# A nanobody against a CARD domain-containing protein from Patella caerulea

The starting design is a 112-residue nanobody that sits on a largely helical face of its target, a CARD domain-containing protein from Patella caerulea.

Target sequence: MQKQSSERIPDEHMAILQPHHDYMLDKIDPEPIVHSMFSKEIFSLDDKEQVLKADNRRNKMVIFLKLLYRSGSNAYPVFYEALENSGYVEMIKLFDDQDKQNRTSEPTFDLK

Starting nanobody: EVQLVESGGGLVQAGGSLRLSCVASGITLSDDFLAWYRQPPGNERDWVATILDDITFYADSVKGRFTVSRDNAKNTLYLQMNSLEPEDTATYYCWDLDSNIWGQGTLVTVSS

Structure prediction before any mutation:
Amino acid sequence: MQKQSSERIPDEHMAILQPHHDYMLDKIDPEPIVHSMFSKEIFSLDDKEQVLKADNRRNKMVIFLKLLYRSGSNAYPVFYEALENSGYVEMIKLFDDQDKQNRTSEPTFDLK
Amino acid sequence: EVQLVESGGGLVQAGGSLRLSCVASGITLSDDFLAWYRQPPGNERDWVATILDDITFYADSVKGRFTVSRDNAKNTLYLQMNSLEPEDTATYYCWDLDSNIWGQGTLVTVSS
């Protein structure tokens, strides 16, 4: 089965997530989050089952992140909302700060 | 014992090229998720590039200049760095998601 051309998270979203992989691996319980990803059609049923079958929380999160990064442009917004709704206030702050930092290091749009 | 060992760093003039290597021992580099980070002198570690299967991701600052790749037969991750700028000066680290193991780093110095 051939992958669709939009089967990956955008680079701009990776730039928000990647600096914080330690926090995500250490702190997040993916079980409630994976249900949101499935209900919002970011993850397939098979994706959800792969995450839930893993032995422990950390291994579930490893599988979750691999699936998240192979998802399209809606993956990060849905993940963000799911974390927010699950009370991961610290994680949301880390993402918001990182997004702000990334934007201030880019060239201004008033080019040439 | 699980180790990631970076090599290929050195002193290069602006506009030059270097190819970094990261060799894994004690684990097989997965088809899944491998990344390059860098830590400029006196600064925090920044994300550079990720390879997930055949999908690649790049920070905006290196896009078009750097290429991440791997050779599974040699259990090695590569970072080809072209058009180097002084701002690319940093210690470069490879990272493996499954094990959350970092390498020791290899220093790249780009002189003007």

Residues are numbered sequentially along each chain, not by an antibody scheme. The binder's CDR2 lies against target Arg8, Ile9, Met14 and Arg70, while CDR1 and nearby framework residues gather around target Gln18. CDR3 reaches target His21, Asp22, Leu25 and the helix bearing Val62 and Lys66. All structures and binding outcomes here are computed, with no measurements behind them.

## The CDR loops around the site

Binder Asp53 forms a salt bridge with target Arg70. Following Asp53→Leu, how does the mutant compare with the starting design?

Prediction: It binds comparably, and Asp53 stays. Leucine rests against Arg70, and this packing, with new contacts elsewhere, may offset the lost charge pair.

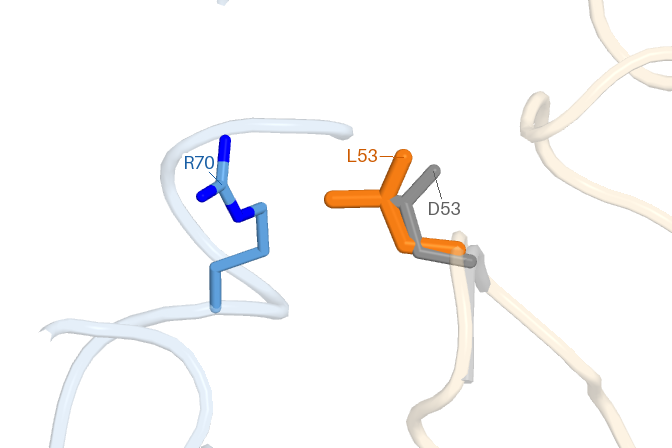
Asp53→Leu beside target Arg70, with the old side chain gray, the new one orange and target residues blue. Dashes in these pictures mark polar contacts in a single prediction; the text goes by what most predictions agree on, which may be fewer bonds.

Binder Phe57 lies against target Arg8, Ile9 and Met14. How is binding affected by Phe57→Asp?

Prediction: Very negatively. The mutant cannot be placed reliably, so its contacts are unknown, but a small carboxylate is probably a poor substitute for a ring covering nonpolar atoms.

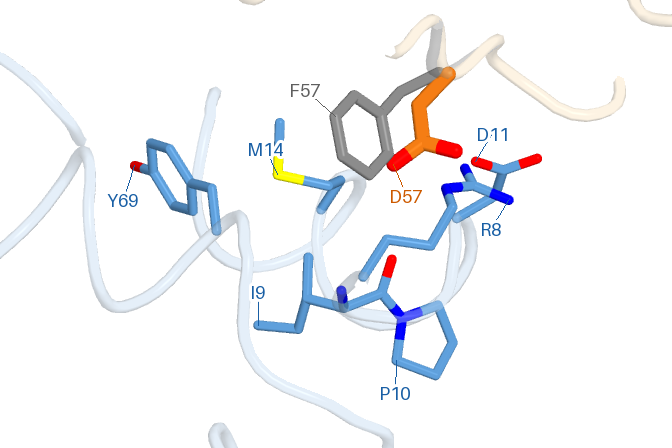
Phe57→Asp laid onto the earlier pose, near target Arg8, Ile9, Asp11 and Met14.

Binder Phe33, in CDR1, touches target Met14, Gln18 and Tyr69. What affinity change is expected for Phe33→Lys?

Prediction: A decrease. No dependable pose emerges, though burying a charge on this partly nonpolar surface could be costly.

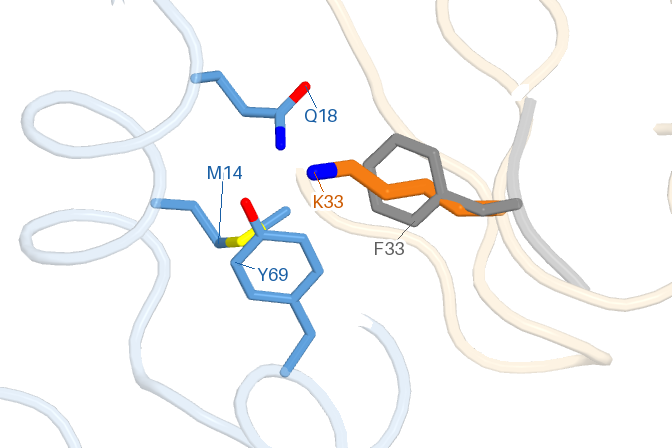
Phe33→Lys laid onto the earlier pose, with target Met14, Gln18 and Tyr69.

Binder Asn100, in CDR3, hydrogen-bonds to target Asp22 and touches Leu25. What is the likely effect of Asn100→Asp?

Prediction: Likely a loss in binding. The aspartate pairs with target Arg58 but sits close to Asp22, and binder Asp32 loses its salt bridge to target Lys66. Turning a hydrogen bond into a repulsion probably costs more than the new pairing returns.

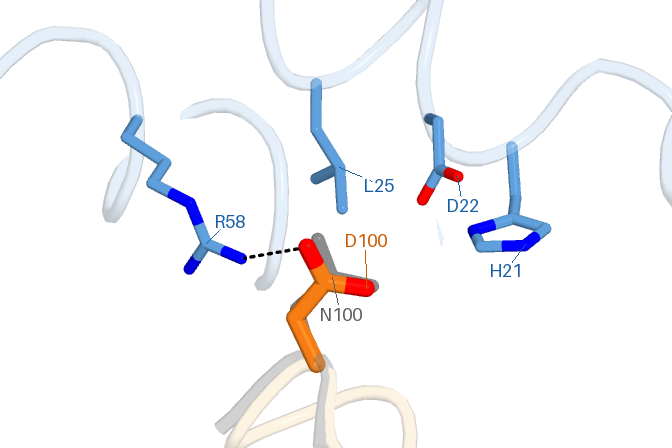
Asn100→Asp among target His21, Asp22, Leu25 and Arg58.

Binder Ile55, in CDR2, leans on target Arg8. What is the verdict on Ile55→Leu?

Prediction: Beneficial, and this mutant becomes the running best. Leucine reaches both Arg8 and Arg70 of the target, perhaps because it branches farther from the backbone. Binder Thr50 also gains a hydrogen bond to target Gln18, although binder Asp32 gives up its salt bridge.

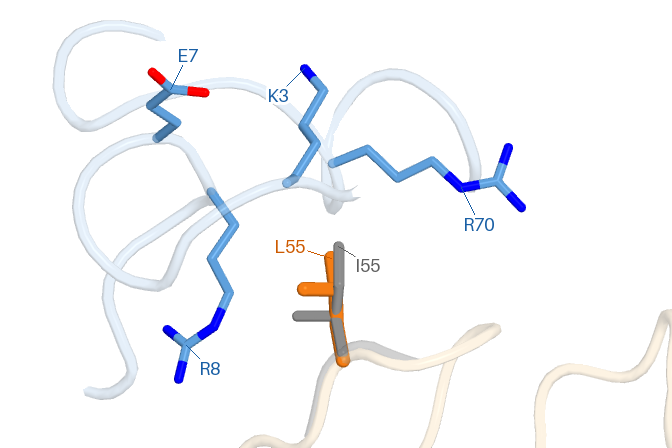
Ile55→Leu with target Lys3, Glu7, Arg8 and Arg70.

## CDR1 and target Tyr69

In the running best, binder Phe33 meets target His21, Lys66 and Tyr69. Does the Phe33→Leu mutant bind less or more avidly?

Prediction: More avidly, so Leu33 joins Leu55 in the running best. Leucine keeps only the Tyr69 contact, while binder Trp102 settles against target His21 and binder Asp60 nears the like-charged target Glu106. The contacts do not clearly explain the gain; a smaller nonpolar group may simply fit more easily.

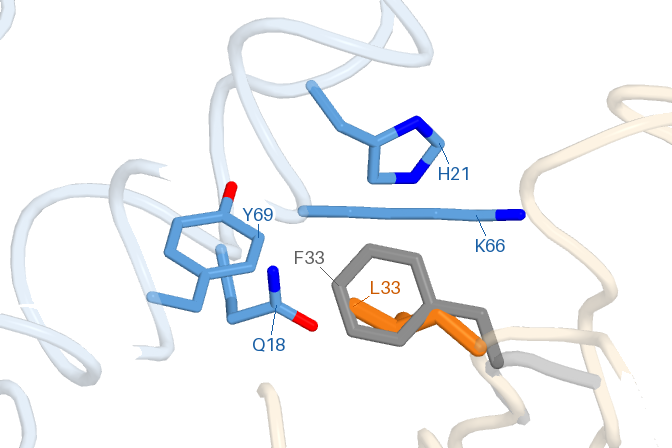
Phe33→Leu with target Gln18, His21, Lys66 and Tyr69.

Binder Leu33 now touches target Tyr69. Following Leu33→Arg, how does the mutant compare with the running best?

Prediction: It binds far worse. Arginine puts positive charge beside target Lys66, and binder Leu97 leaves target Leu25, Val62 and Lys66. Together with the lysine result, this suggests that position 33 tolerates cations poorly.

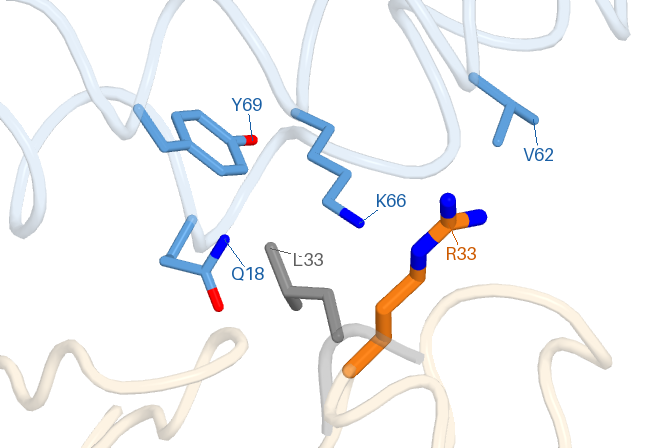
Leu33→Arg with target Gln18, Val62, Lys66 and Tyr69.

## CDR2 and the surface around target Met14

Binder Phe57 still spans target Arg8, Ile9 and Met14. How is binding affected by Phe57→Leu?

Prediction: Negatively, by a wide margin. Leucine retains only Met14, and binder Leu55 loses touch with target Arg70. Being nonpolar seems insufficient here without the ring's breadth.

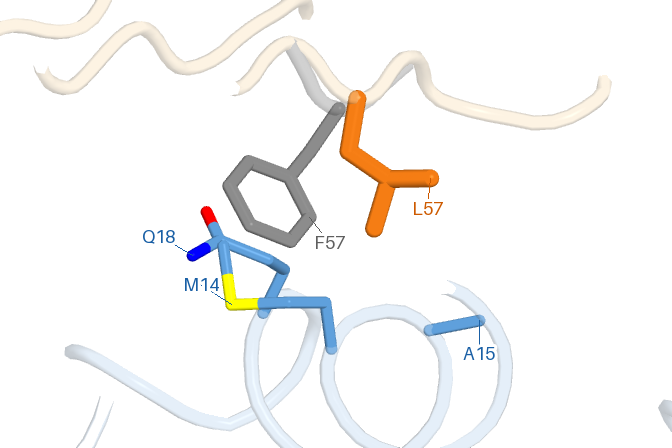
Phe57→Leu near target Met14, Ala15 and Gln18, with the old binder laid onto the new pose.

Binder Tyr58 makes a backbone hydrogen bond to target Asp11. What affinity change is expected for Tyr58→Lys?

Prediction: A large decrease. Lysine makes no lasting contact with the target. Since the original bond comes from the backbone, the tyrosine side chain may act indirectly by holding this stretch in shape.

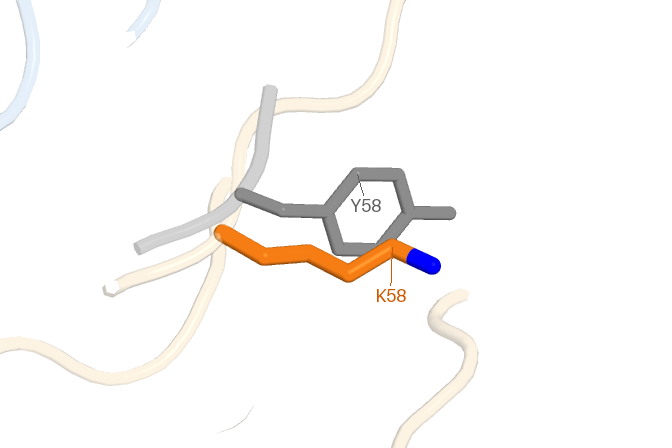
Tyr58→Lys, with no target residue near enough to draw.

Binder Thr50 touches target Met14 and hydrogen-bonds to Gln18. What is the likely effect of Thr50→Ser?

Prediction: Likely a large loss in binding. The nanobody adopts another pose, in which serine has no consistent partner. Serine keeps the hydroxyl, so threonine's methyl group may be what supplies packing and orients the hydrogen bond.

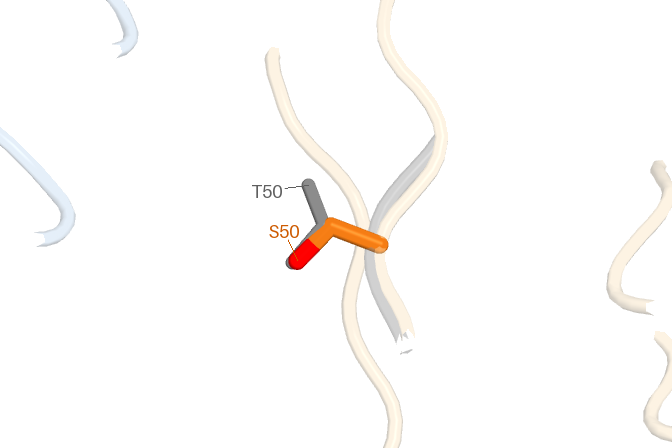
Thr50→Ser, with the old binder laid onto the new pose and no target residue close enough to show.

## CDR3 and CDR2 along the target helices

Binder Leu97 nestles among target Leu25, Val62, Leu65 and Lys66. What is the verdict on Leu97→Asp?

Prediction: Strongly detrimental. Aspartate forms a salt bridge with Lys66 in a different pose. That pairing apparently cannot repay the loss of packing on a mostly hydrophobic patch.

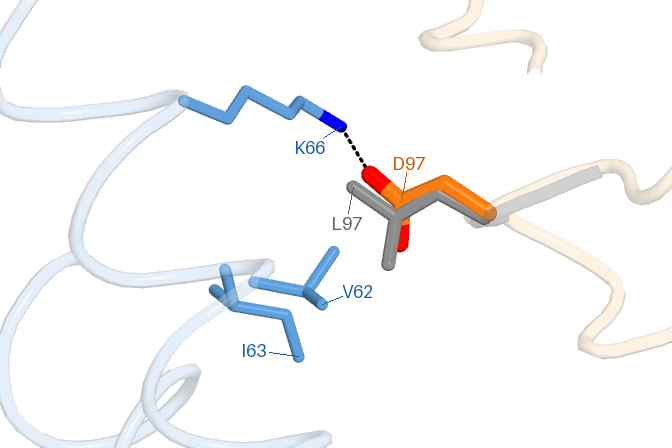
Leu97→Asp near target Val62, Ile63 and Lys66, with the old binder laid onto the new pose.

Binder Tyr58 holds target Asp11 through a backbone hydrogen bond. Does the Tyr58→Arg mutant bind less or more avidly than the running best?

Prediction: Far less avidly. Its placement is too uncertain to read contacts from. As with lysine, a flexible cation seems unable to stand in for the ring, despite the nearby acid.

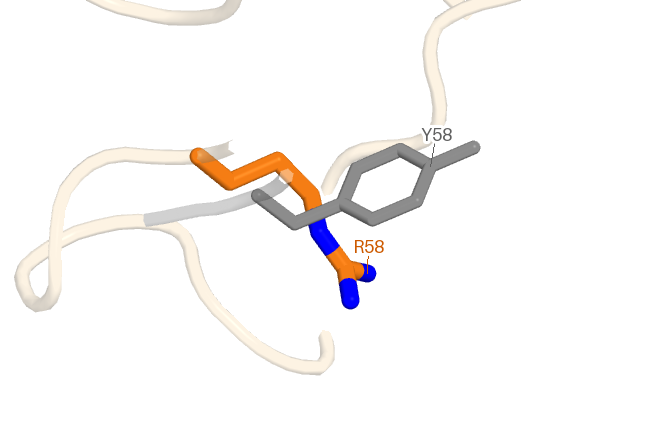
Tyr58→Arg, with no target residue within drawing distance.

Binder Leu97 contacts target Leu25, Val62, Leu65 and Lys66. Following Leu97→Trp, how does the mutant compare with the running best?

Prediction: It binds much worse. Tryptophan keeps those partners and adds packing and a hydrogen bond with target His21, so the contacts do not account for the loss. Crowding by the bulky indole is one possibility.

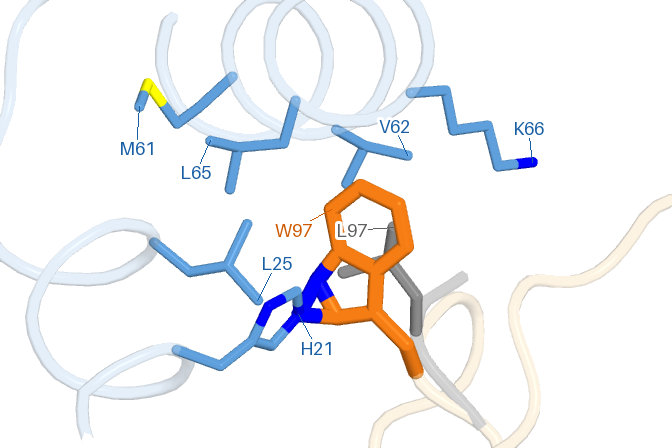
Leu97→Trp among target His21, Leu25, Val62, Leu65 and Lys66.

Binder Phe57 covers target Arg8, Ile9 and Met14. How is binding affected by Phe57→Glu?

Prediction: Very negatively. The pose shifts, leaving glutamate against target Met14, Ala15 and Gln18 and near Asp11, while binder Trp47 loses Met14 and Ala15. Repulsion from Asp11 probably compounds the loss of the ring.

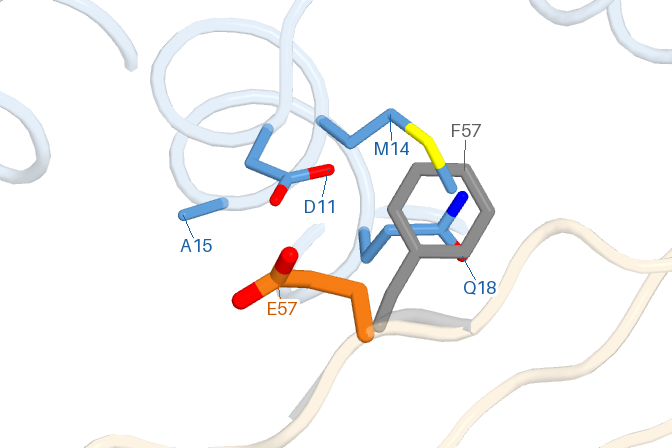
Phe57→Glu near target Asp11, Met14, Ala15 and Gln18, with the old binder laid onto the new pose.

Binder Trp95, in CDR3, rests on target His21. What affinity change is expected for Trp95→His?

Prediction: A large increase, and His95 is carried into the running best. Histidine hydrogen-bonds to target Asp22, and binder Leu97 moves onto His21, leaving target Leu25, Val62 and Lys66. Binder Asp31 gains a backbone hydrogen bond to Lys66, and binder Thr50 adds packing against target Gln18. A smaller, polar ring plausibly suits the acidic neighbor and lets the surrounding residues settle.

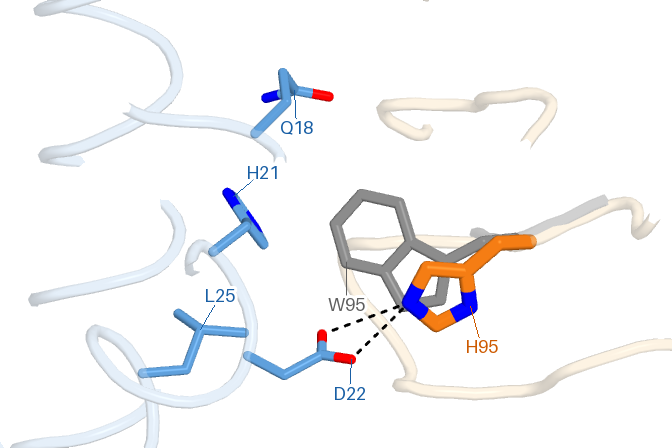
Trp95→His with target Gln18, His21, Asp22 and Leu25.

## The center and rim of the interface

Binder Phe57 now reaches target Tyr69 as well as Arg8, Ile9 and Met14. What is the likely effect of Phe57→Ser?

Prediction: Likely a steep loss in binding. Serine touches only Met14, and the backbone hydrogen bonds from binder Thr56 and Tyr58 to the target disappear. The ring may therefore help position its neighbors too.

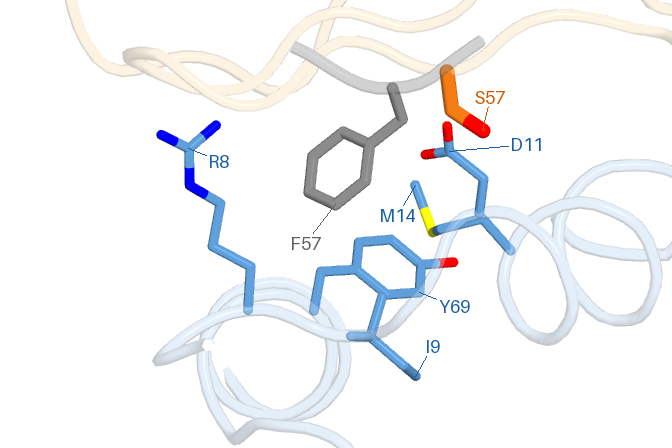
Phe57→Ser with target Arg8, Ile9, Asp11, Met14 and Tyr69.

Binder Thr50 fits against target Met14 and Gln18, hydrogen-bonding to the latter. What is the verdict on Thr50→Tyr?

Prediction: Highly detrimental. The nanobody sits differently, with tyrosine touching target His21 and Lys66 and hydrogen-bonding to His21. The original site probably has too little room for the ring.

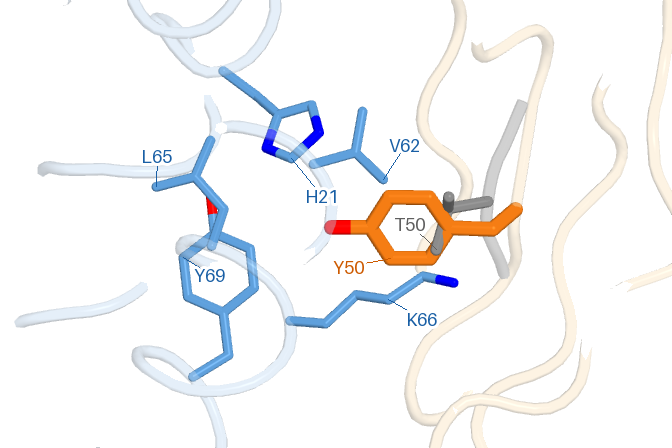
Thr50→Tyr near target His21, Lys66 and Tyr69, with the old binder laid onto the new pose.

Binder Ser99 only grazes target Arg58. Does the Ser99→Thr mutant bind less or more avidly than the running best?

Prediction: About equally avidly, so Ser99 stays. Threonine's contact is just as marginal, although binder Leu97 gains a backbone hydrogen bond to target His21. The extra methyl presumably has little to rest against.

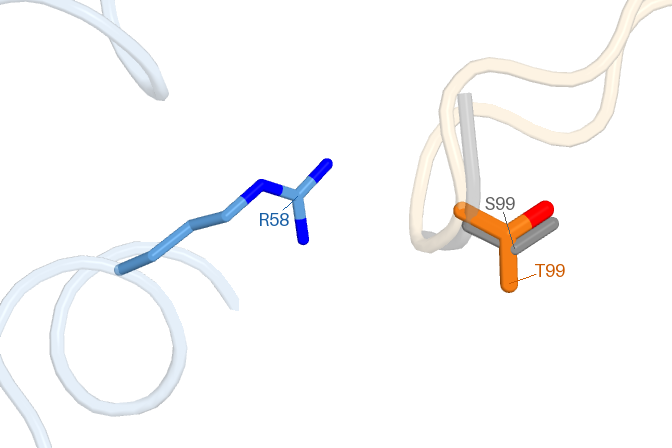
Ser99→Thr beside target Arg58.

The backbone of binder Tyr58 remains hydrogen-bonded to target Asp11. Following Tyr58→Phe, how does the mutant compare with the running best?

Prediction: It binds comparably, and Tyr58 is retained. Phenylalanine preserves the backbone bond. Set beside lysine and arginine, this suggests that the ring matters and the hydroxyl is dispensable.

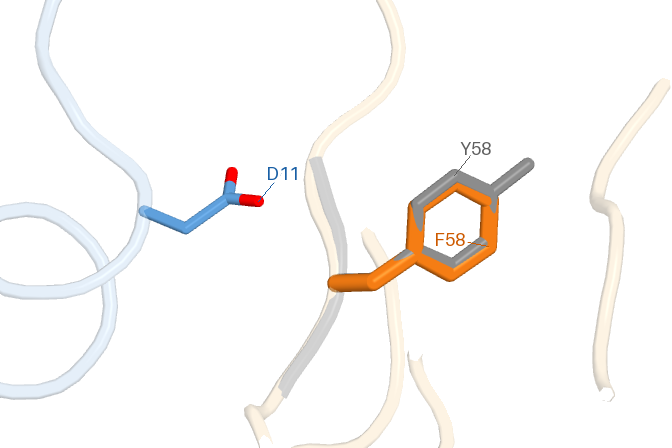
Tyr58→Phe beside target Asp11.

## The whole interface

The best design overall carries Phe33→Leu/Ile55→Leu/Trp95→His. It is predicted to bind far better than the starting design, and its interface is modelled with confidence.

Final nanobody: EVQLVESGGGLVQAGGSLRLSCVASGITLSDDLLAWYRQPPGNERDWVATILDDLTFYADSVKGRFTVSRDNAKNTLYLQMNSLEPEDTATYYCHDLDSNIWGQGTLVTVSS

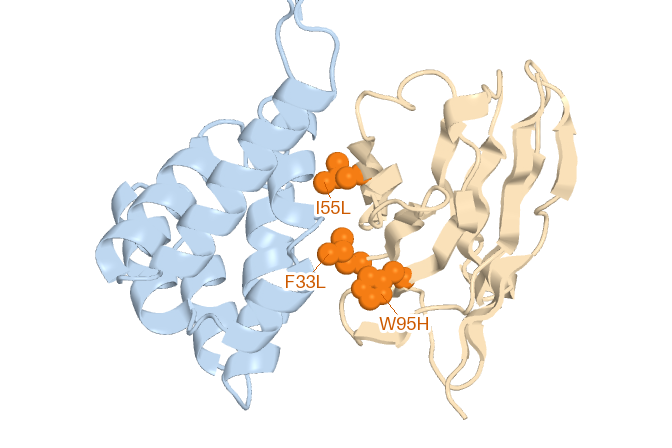
The final complex, with the target pale blue, the binder pale orange and the side chains that differ from the start as orange spheres.

The predictions favor an interface anchored by CDR2. Binder Phe57 spreads over target Arg8, Ile9, Met14 and Tyr69, and the acidic, small polar and aliphatic replacements tried there all fare much worse. Binder Thr50 suits target Met14 and Gln18 better than a smaller or larger hydroxyl-bearing residue. Position 58 does best with an aromatic ring, and leucine at 55 bridges target Arg8 and Arg70.

Elsewhere on the binder, they favor leucine at 33 against target Tyr69, histidine at 95 to hydrogen-bond with target Asp22, and a medium-sized nonpolar side chain at 97. Framework Tyr37 and Trp47 flank target Gln18, but their importance is untested. Binder positions 53 and 99 each tolerate the replacement tried.

The predictions argue against positive charge at binder positions 33 and 58, negative charge at 57, 97 and 100, and bulky rings at 50 and 97. On this surface, matching size and local charge appears to count for more than adding a contact or a salt bridge.